# Shaping a nanobody against an ABM domain-containing protein

The target is an ABM domain-containing protein from the Terrabacteria group, possibly one domain of a longer chain. All structures and outcomes here are model predictions, and none has been checked by experiment.

Target sequence: MYVSMNRLTVPADYQSHLERAFGNGGERMKEVPGFLEFLFLAPTEGDEYIVFTKWTDEESFKNWTESEAFKRAHTGTNPNSPVKSDLRNYAVKSHS

Starting nanobody: QVQLVESGGGLVQAGGSLRLSCAASGRITSSFEIGWFRQAPGKERESVAAIELANDRTHYADSVKGRFTISRDNSKNTVYLQMNSLKPEDTAVYYCAALKITVGLSADITPYWGQGTQVTVSS

Predicted complex (target, then binder):
Amino acid sequence: MYVSMNRLTVPADYQSHLERAFGNGGERMKEVPGFLEFLFLAPTEGDEYIVFTKWTDEESFKNWTESEAFKRAHTGTNPNSPVKSDLRNYAVKSHS
Amino acid sequence: QVQLVESGGGLVQAGGSLRLSCAASGRITSSFEIGWFRQAPGKERESVAAIELANDRTHYADSVKGRFTISRDNSKNTVYLQMNSLKPEDTAVYYCAALKITVGLSADITPYWGQGTQVTVSS
């Protein structure tokens, strides 16, 4: 299994919008090959949110990141965007 | 490629009403929500209300629930904020914004902002 975590630093006035934007994220992805799970995590302290996705393997994640659906979702980047992101990827070594 | 023009601001007495309008043009799709934000002097900007363009679902800050109503016209290119039972603490510059809401892993919420309209509520 393979996990991707996008760590988002979100200013206070954008937090409610971000929660709406990601509220149905899993629904759009359930047809993607190798997709297993979506979690949108709000911080209990501070301003770091996490967009968590779980995959059967790294190849499935990579295929999705190269898809047209992924590219369309990531177009229109504003260099003045108030949200900072930091993507981290992990191989799952144990689970229950 | 999105332009937003606010109107309807002004001076009103406490307990009064105002209706703000936001005329949207350019590449507005159902992947957006249009909302109102406000910023009072010396305070941080805050979200007030929003409407999702795909399904007309509405959202409100707790401080305005029951007093403010967001809606859009049949053309779906103009969004309204009906502000009733206005209080002095509602005094702010009100901004219309369009924000992308249907995103995958993307954090691209790139807002398009209007110029703002002043609302002043006197006691």

Numbering runs sequentially along each chain, without an antibody scheme.

The starting nanobody makes most of its contacts through the CDR3 loop. Its Leu105 sits among the target's aromatic Phe61, Trp64 and Phe70, while its Leu99 and Ile109 lie against the target's Tyr14 and His17. Outside that loop, the binder's Glu33 and Arg45 form salt bridges with the target's Arg20 and Asp13, respectively. Each trial mutates the running best and is compared with it.

## Trial 1. What do Lys100Gly and Leu105Gly do in CDR3?

Predicted affinity is lower, and no reliable pose emerges. Glycine at 105 removes the side chain that meets the target's aromatic cluster. Position 100 bonds to the target's His17 through its backbone, which glycine may loosen.

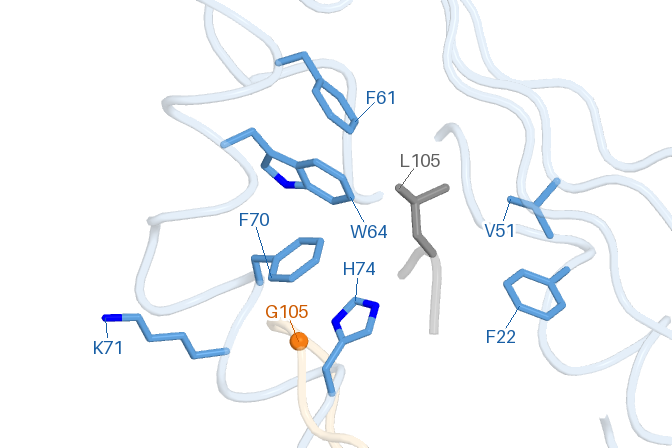
Leu105Gly overlaid on the earlier pose near target Phe61, Trp64 and Phe70, with the old side chain gray, the new residue orange and the target's residues blue. These views use one predicted model apiece and draw its polar contacts as dashes; the text counts only contacts that most of the models share.

## Trial 2. How does the design take His59Asp, Lys100Ser and Thr110Ser?

Its predicted affinity falls, with the pose uncertain. In the running best, CDR2's His59 rests on the target's Arg20 and CDR3's Thr110 on the target's Asn78. The serines trim the loop's side chains, but no single cause stands out.

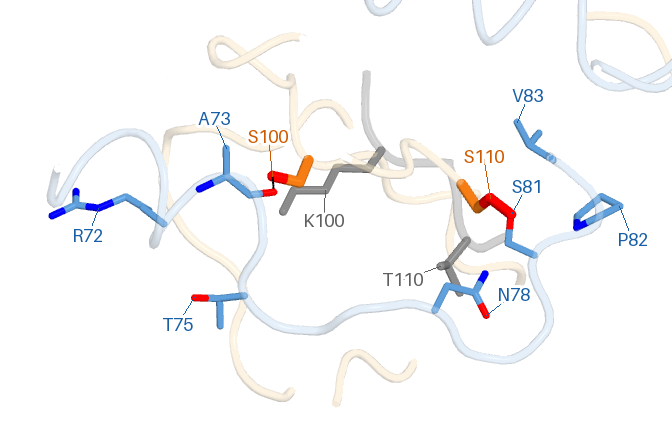
Thr110Ser and Lys100Ser, with target Asn78, Ser81 and Val83.

## Trial 3. What follows from Leu99Phe, Leu105Gly and Thr110Ser?

Lower predicted affinity follows, again without a dependable pose. Phenylalanine adds bulk where leucine meets the target's Tyr14 and His17. It may fit poorly, or simply fail to compensate for the hydrophobic side chain removed at 105.

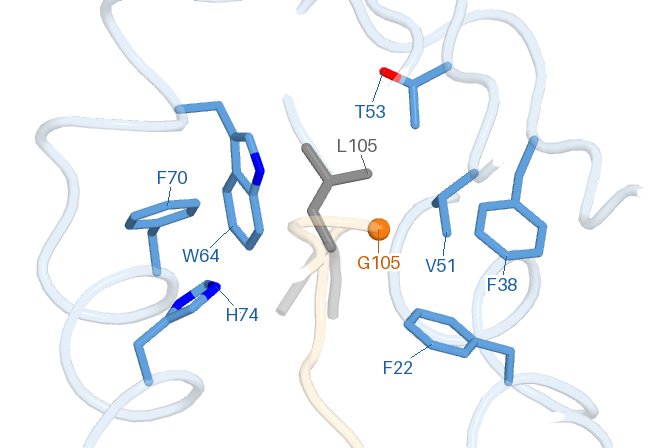
Leu105Gly, with target Thr53, Trp64 and Phe70.

## Trial 4. What about Lys100Asn, Ser106Ile and Thr110Ala?

Predicted affinity drops, and the binder cannot be placed with confidence. The small Ser106 lies against the target's His74 and bonds to it through the backbone, so a branched isoleucine could crowd that spot. Alanine also shortens the side chain facing the target's Asn78.

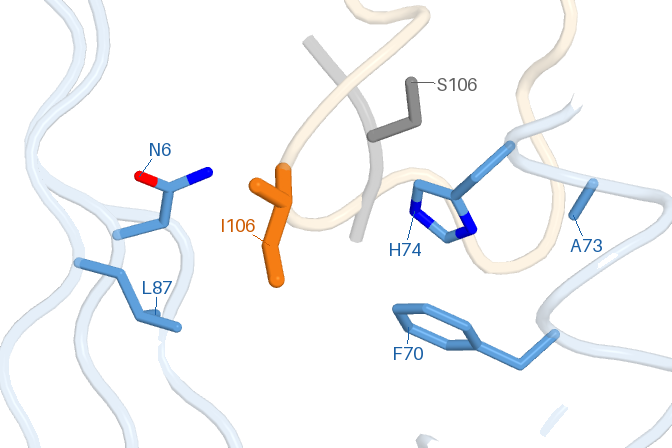
Ser106Ile, with target Asn6, Phe70 and His74.

## Trial 5. Where do Lys100Thr, Val103Ile and Ile109Trp lead?

They lead to lower predicted affinity and an unsettled pose. Val103 only grazes the target, but Ile109 nestles among the target's Tyr14, His17 and Val83, where tryptophan may be too large. Every replacement of Lys100 has come with other mutations, so its role stays unclear.

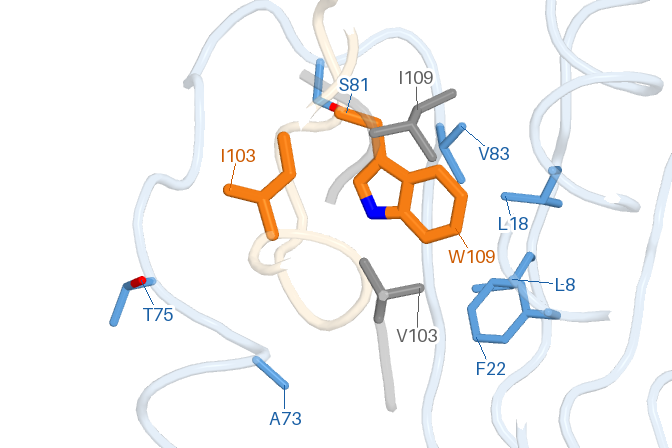
Ile109Trp and Val103Ile overlaid on the earlier pose, with target Leu18, Phe22 and Val83.

## Trial 6. How do Ala107Val and Ile109Tyr fare?

The pair lowers predicted affinity and gives no trustworthy pose. Ala107 just reaches the target's Leu8, Phe22 and Val83, close to Ile109. Enlarging both residues may overfill this hydrophobic patch.

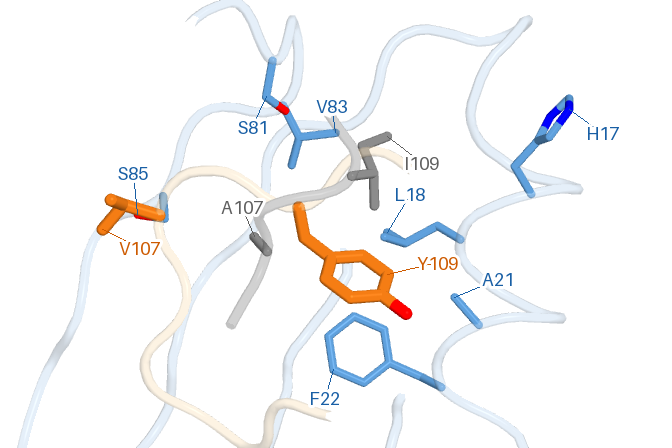
Ile109Tyr and Ala107Val, with target Leu18, Phe22 and Val83.

## Trial 7. What comes of Asp56Gly and Asp108Glu?

Predicted affinity is much higher, and both mutations join the running best. In CDR3, Asp108 only brushes the target's loop from Thr75 to Asn78. Glutamate, one carbon longer, rests on that loop's Thr77 and Ser81 and hydrogen-bonds to the backbone of its Asn78.

Elsewhere, the binder's Ser47 and His59 gain hydrogen bonds to the target's His17 and Arg20, respectively, while its Ser106 loses the bond to His74. Glutamate's reach is the likeliest explanation. Position 56 in CDR2 makes no lasting contact either way, though glycine could help indirectly.

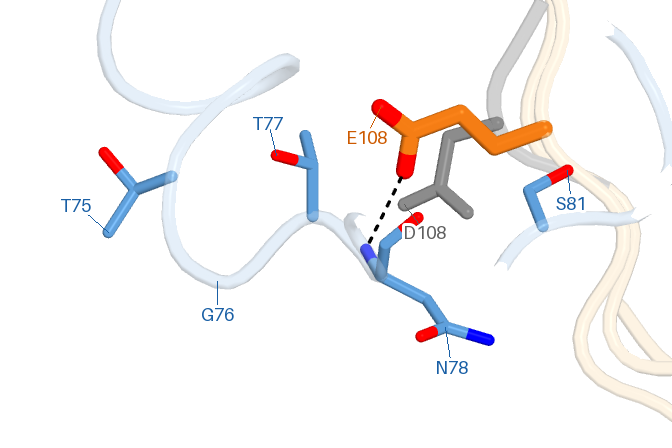
Asp108Glu, with target Thr77, Asn78 and Ser81.

## Trial 8. What happens with Arg57Ser, Leu105Phe and Pro111Ala?

Predicted affinity is higher, so all three are carried forward. Phe105 keeps leucine's contacts with the target's Phe61, Trp64, Phe70 and Leu87 and its backbone bond to Asn6. It also reaches the target's Ser4 and His74, bonding to the latter through its backbone. A flat ring plausibly fills this aromatic pocket more completely.

Position 57 in CDR2 stays clear of the target, and Ala111 touches the target's Tyr14 as proline did. The binder's Glu52 gains a salt bridge to the target's Arg20, and its Trp113 replaces Arg45 in bonding to Tyr14. The credit belongs to the mutations as a group.

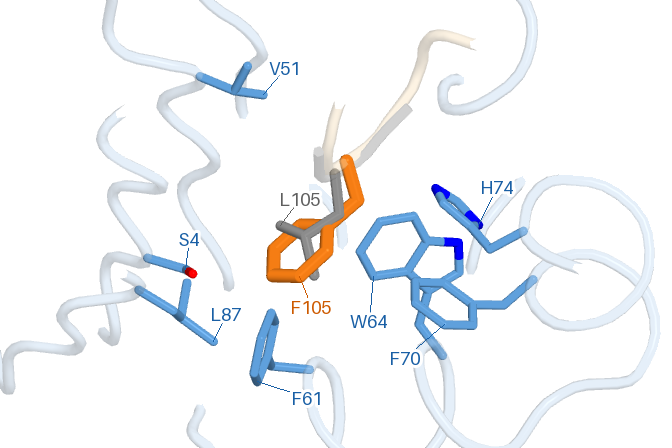
Leu105Phe, with target Phe61, Trp64, Phe70 and His74.

## Trial 9. What is the effect of His59Asp with Val103Tyr?

Predicted affinity falls sharply. Asp59 trades histidine's hydrogen bond to the target's Arg20 for a salt bridge, which is reasonable chemistry. Val103 now sits against the target's Ala21 and Phe22, but tyrosine keeps only Phe22, and the binder's Ala107 leaves the target's Leu18. The large ring may be displacing the loop.

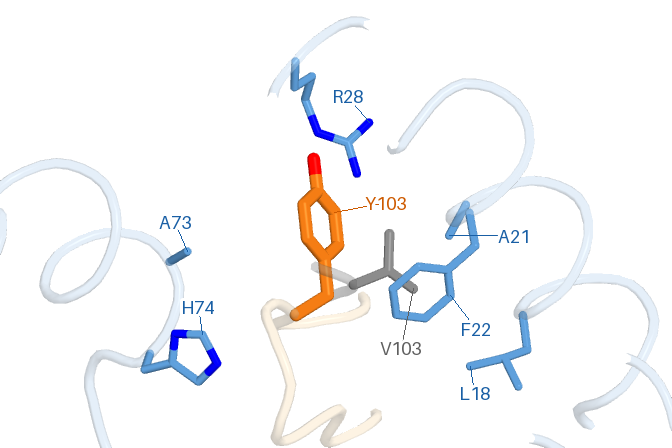
Val103Tyr, with target Leu18, Ala21 and Phe22.

## Trial 10. How do two lysines, Leu99Lys and Glu108Lys, play out?

The result is far lower predicted affinity. Lys99 keeps leucine's contacts and adds a bond to the backbone of the target's Asp13, but it brings charge into a closely packed spot. Lys108 reverses a charge and gives up glutamate's hold on the target's Thr77 and Asn78. Hydrogen bonds from the binder's Glu33 and Ser47 to the target's His17 also disappear.

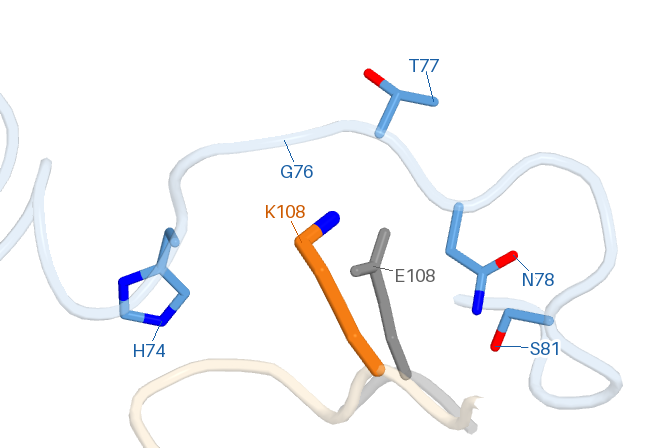
Glu108Lys, with target Gly76, Thr77 and Asn78.

## Trial 11. What do His59Asp and Gly104Leu bring?

They bring much lower predicted affinity. Asp59 again pairs with the target's Arg20. Where CDR3's glycine made only glancing contact, Leu104 presses on the target's Phe22 and bonds through its backbone to His74.

However, the binder's framework residues Phe37 and Ser47 let go of the target's His17, and its Glu52 loses the bridge to Arg20. A side chain at 104 may gain local contact by disturbing the wider fit.

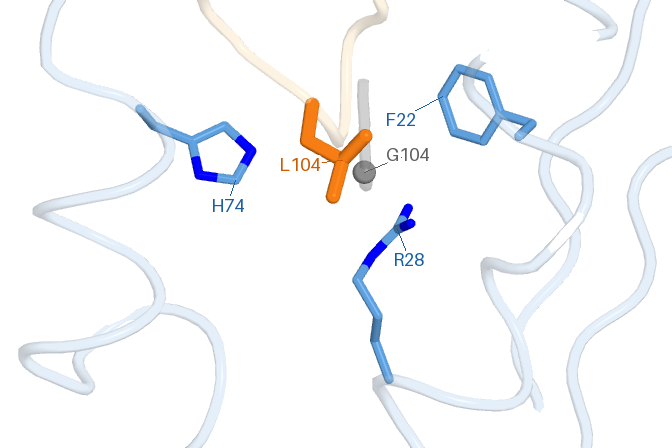
Gly104Leu, with target Phe22, Arg28 and His74.

## Trial 12. How does the interface respond to Ala50Gly, Glu52Asp and Ser106Ala?

Predicted affinity goes down. In CDR2, Gly50 loses alanine's faint contacts, and Asp52 keeps its charge but seems too short to bridge to the target's Arg20. Ala106 lacks the hydroxyl with which serine now bonds to the target's Asn6. The binder's Ser47 also loses its bond to the target's His17.

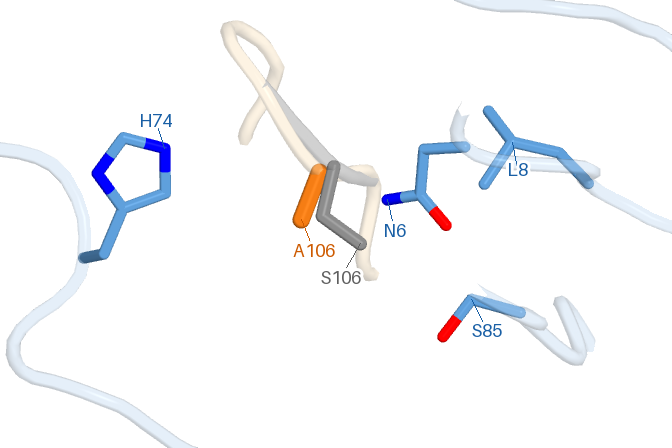
Ser106Ala, with target Asn6, Leu8 and His74.

## Trial 13. What do we get from Val103Thr and Ser106Gly?

Predicted affinity is essentially unchanged, and the running best stays. Threonine, shaped much like valine, preserves the contacts with the target's Ala21 and Phe22. Gly106 drops the bond to the target's Asn6, while the binder's Glu108 touches more of the target's loop. That bond looks dispensable, which points toward the CDR2 mutations in trial 12.

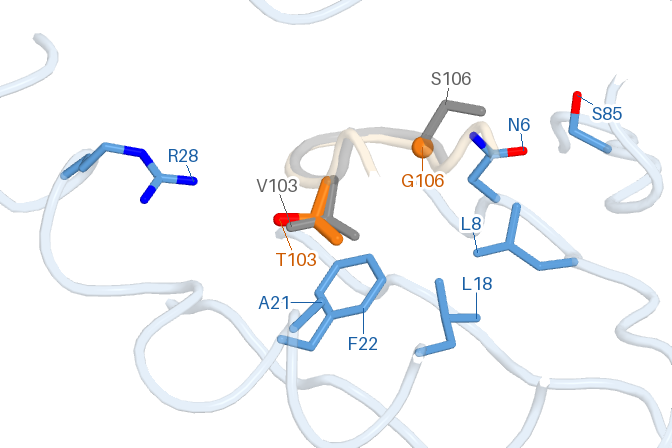
Val103Thr and Ser106Gly, with target Asn6, Ala21 and Phe22.

## Trial 14. What about Val103Thr alongside Ser106Asp and Ile109Lys?

Predicted affinity is far lower, with no credible pose. Thr103 was just tolerated, so suspicion falls on the new charges. Aspartate replaces the serine beside the target's Asn6. Lysine replaces an isoleucine that fits against the target's Tyr14, Pro82 and Val83, largely nonpolar surroundings where burying charge would be costly.

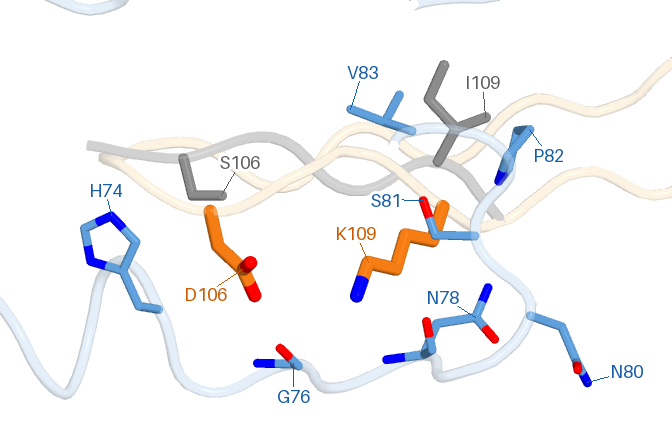
Ile109Lys and Ser106Asp overlaid on the earlier pose, with target His74, Pro82 and Val83.

## Trial 15. Where do Val103Ser, Phe105Gly and Ser106Gly leave the design?

They leave it with much lower predicted affinity. Gly105 retains a backbone bond to the target's Asn6 but vacates the aromatic pocket. Ser103 swaps valine's packing for a bond to the backbone of the target's Ala73, and Gly106 bonds to the target's His74. Since Gly106 was tolerated before, the lost hydrophobic packing, especially at 105, is the probable cause.

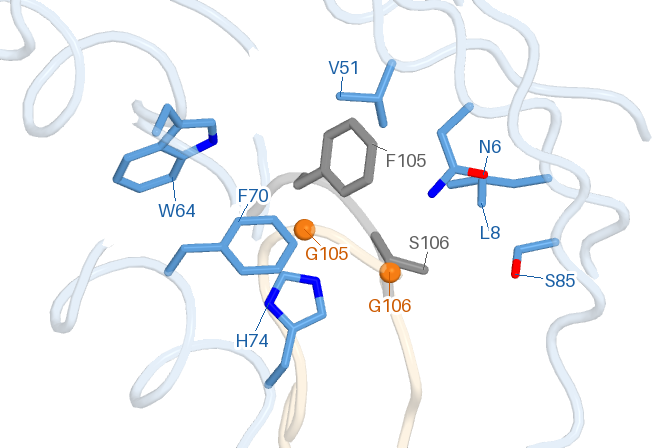
Phe105Gly and Ser106Gly, with target Asn6, Trp64 and Phe70.

## Trial 16. What results from Ile109Leu and Ala111Tyr?

A large fall in predicted affinity results, and the pose becomes doubtful. Leucine branches differently from Ile109, whose backbone bonds to the target's Asn78 and Ser81. Tyrosine adds a ring where Ala111 meets the target's Tyr14. Either could upset this end of CDR3.

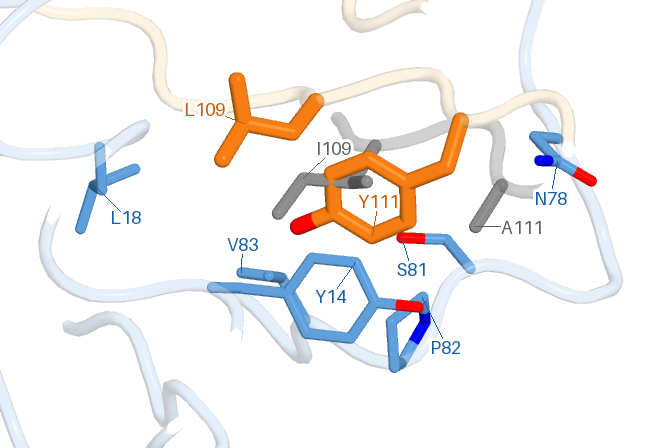
Ile109Leu and Ala111Tyr, with target Tyr14, Pro82 and Val83.

## Trial 17. What changes with Ala107His and Ala111Trp?

Predicted affinity drops steeply, and the binder shifts position. His107 leaves alanine's place on the target's Leu18 and Phe22 for its Asn6, Trp64 and Phe70, while Trp111 spreads from the target's Tyr14 to its His17 and Pro82.

The binder's Arg45 and Glu52 lose their salt bridges, and its Glu46 ends up near the target's like-charged Asp13. The larger residues appear to find room at the expense of these electrostatic pairings.

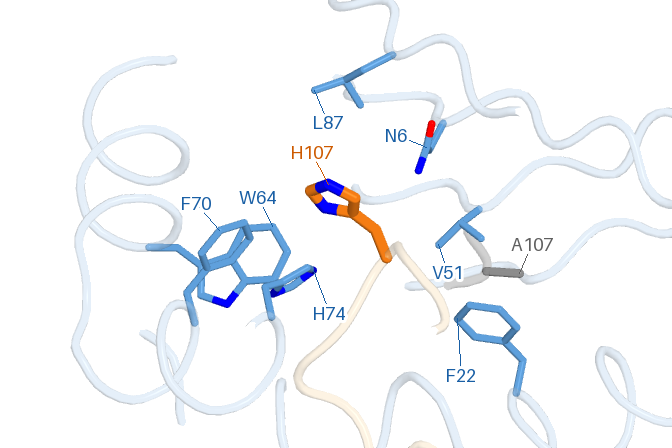
Ala107His with the earlier binder overlaid on the new pose, near target Asn6, Trp64 and Phe70.

## Trial 18. How do His59Asp and Val103Thr behave together?

Predicted affinity holds about level, and neither mutation is kept. Asp59 forms its salt bridge with the target's Arg20, and Thr103 sits on the target's Ala21 and Phe22 as valine does. With Asp59 apparently harmless, Val103Tyr and Gly104Leu become the likely sources of the losses in trials 9 and 11.

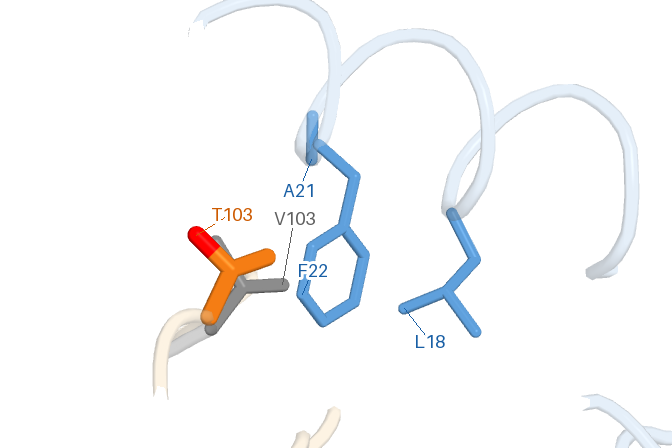
Val103Thr, with target Leu18, Ala21 and Phe22.

## Trial 19. What do His59Asn, Gly104Ala and Thr110Ile do?

Predicted affinity is much lower. Asn59 and Ile110 still touch the target's Arg20 and Asn78, respectively, but neither keeps its predecessor's hydrogen bond. Ala104 makes little contact, yet the binder's Phe37, Ser47 and Glu52 lose the same interactions as with Leu104. Even a methyl group may be awkward here, although the lost bonds could also matter.

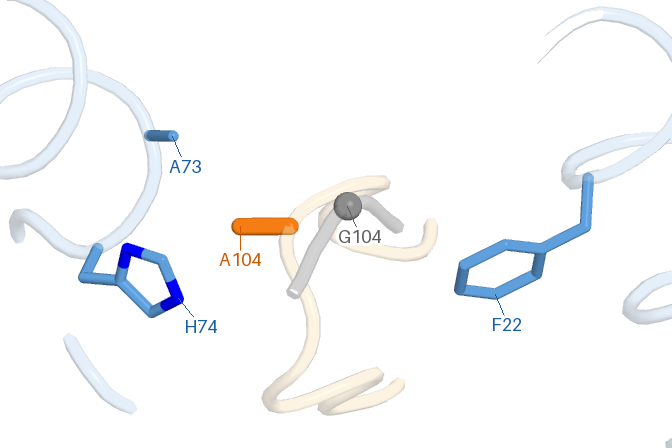
Gly104Ala, with target Phe22, Ala73 and His74.

## What this target wants from a binder

The best design overall comes from trial 8 and carries Asp56Gly, Arg57Ser, Leu105Phe, Asp108Glu and Pro111Ala. Its predicted affinity is far higher than that of the start, and its interface is modelled with moderate confidence.

Final nanobody: QVQLVESGGGLVQAGGSLRLSCAASGRITSSFEIGWFRQAPGKERESVAAIELANGSTHYADSVKGRFTISRDNSKNTVYLQMNSLKPEDTAVYYCAALKITVGFSAEITAYWGQGTQVTVSS

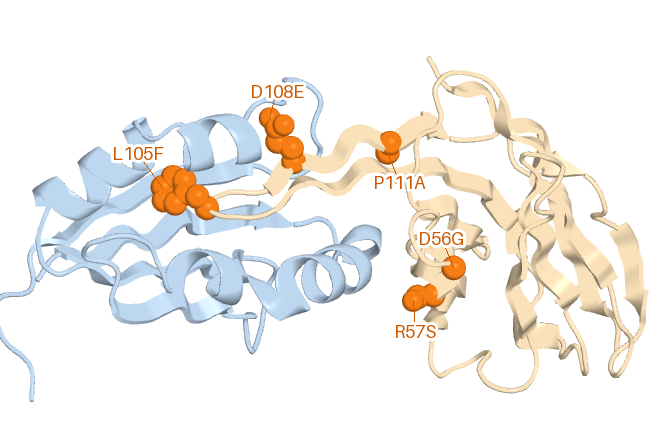
The final complex, with the target pale blue, the binder pale orange and the side chains that differ from the start as orange spheres.

The predictions favor a CDR3 that fills the target's Phe61, Trp64 and Phe70 pocket with a large hydrophobic residue at 105, preferably phenylalanine. They also favor glutamate at 108 to reach the target's Asn78 loop, supported by the binder's Ile109 and Thr110. Along the target's helix from Asp13 to Phe22, the preferred binder offers nonpolar Leu99 and Ile101, a valine-sized residue at 103, Arg45 opposite Asp13, and Glu33 and Glu52 opposite Arg20. Histidine or aspartate serves at 59, and serine or glycine at 106.

The predictions argue against emptying the pocket at 105, giving 104 a side chain, adding bulk at 103, 107 or 111, replacing Ile109, shortening Glu52, or putting lysine at 99 or 108. Because every trial combines mutations, these preferences for individual positions remain inferences.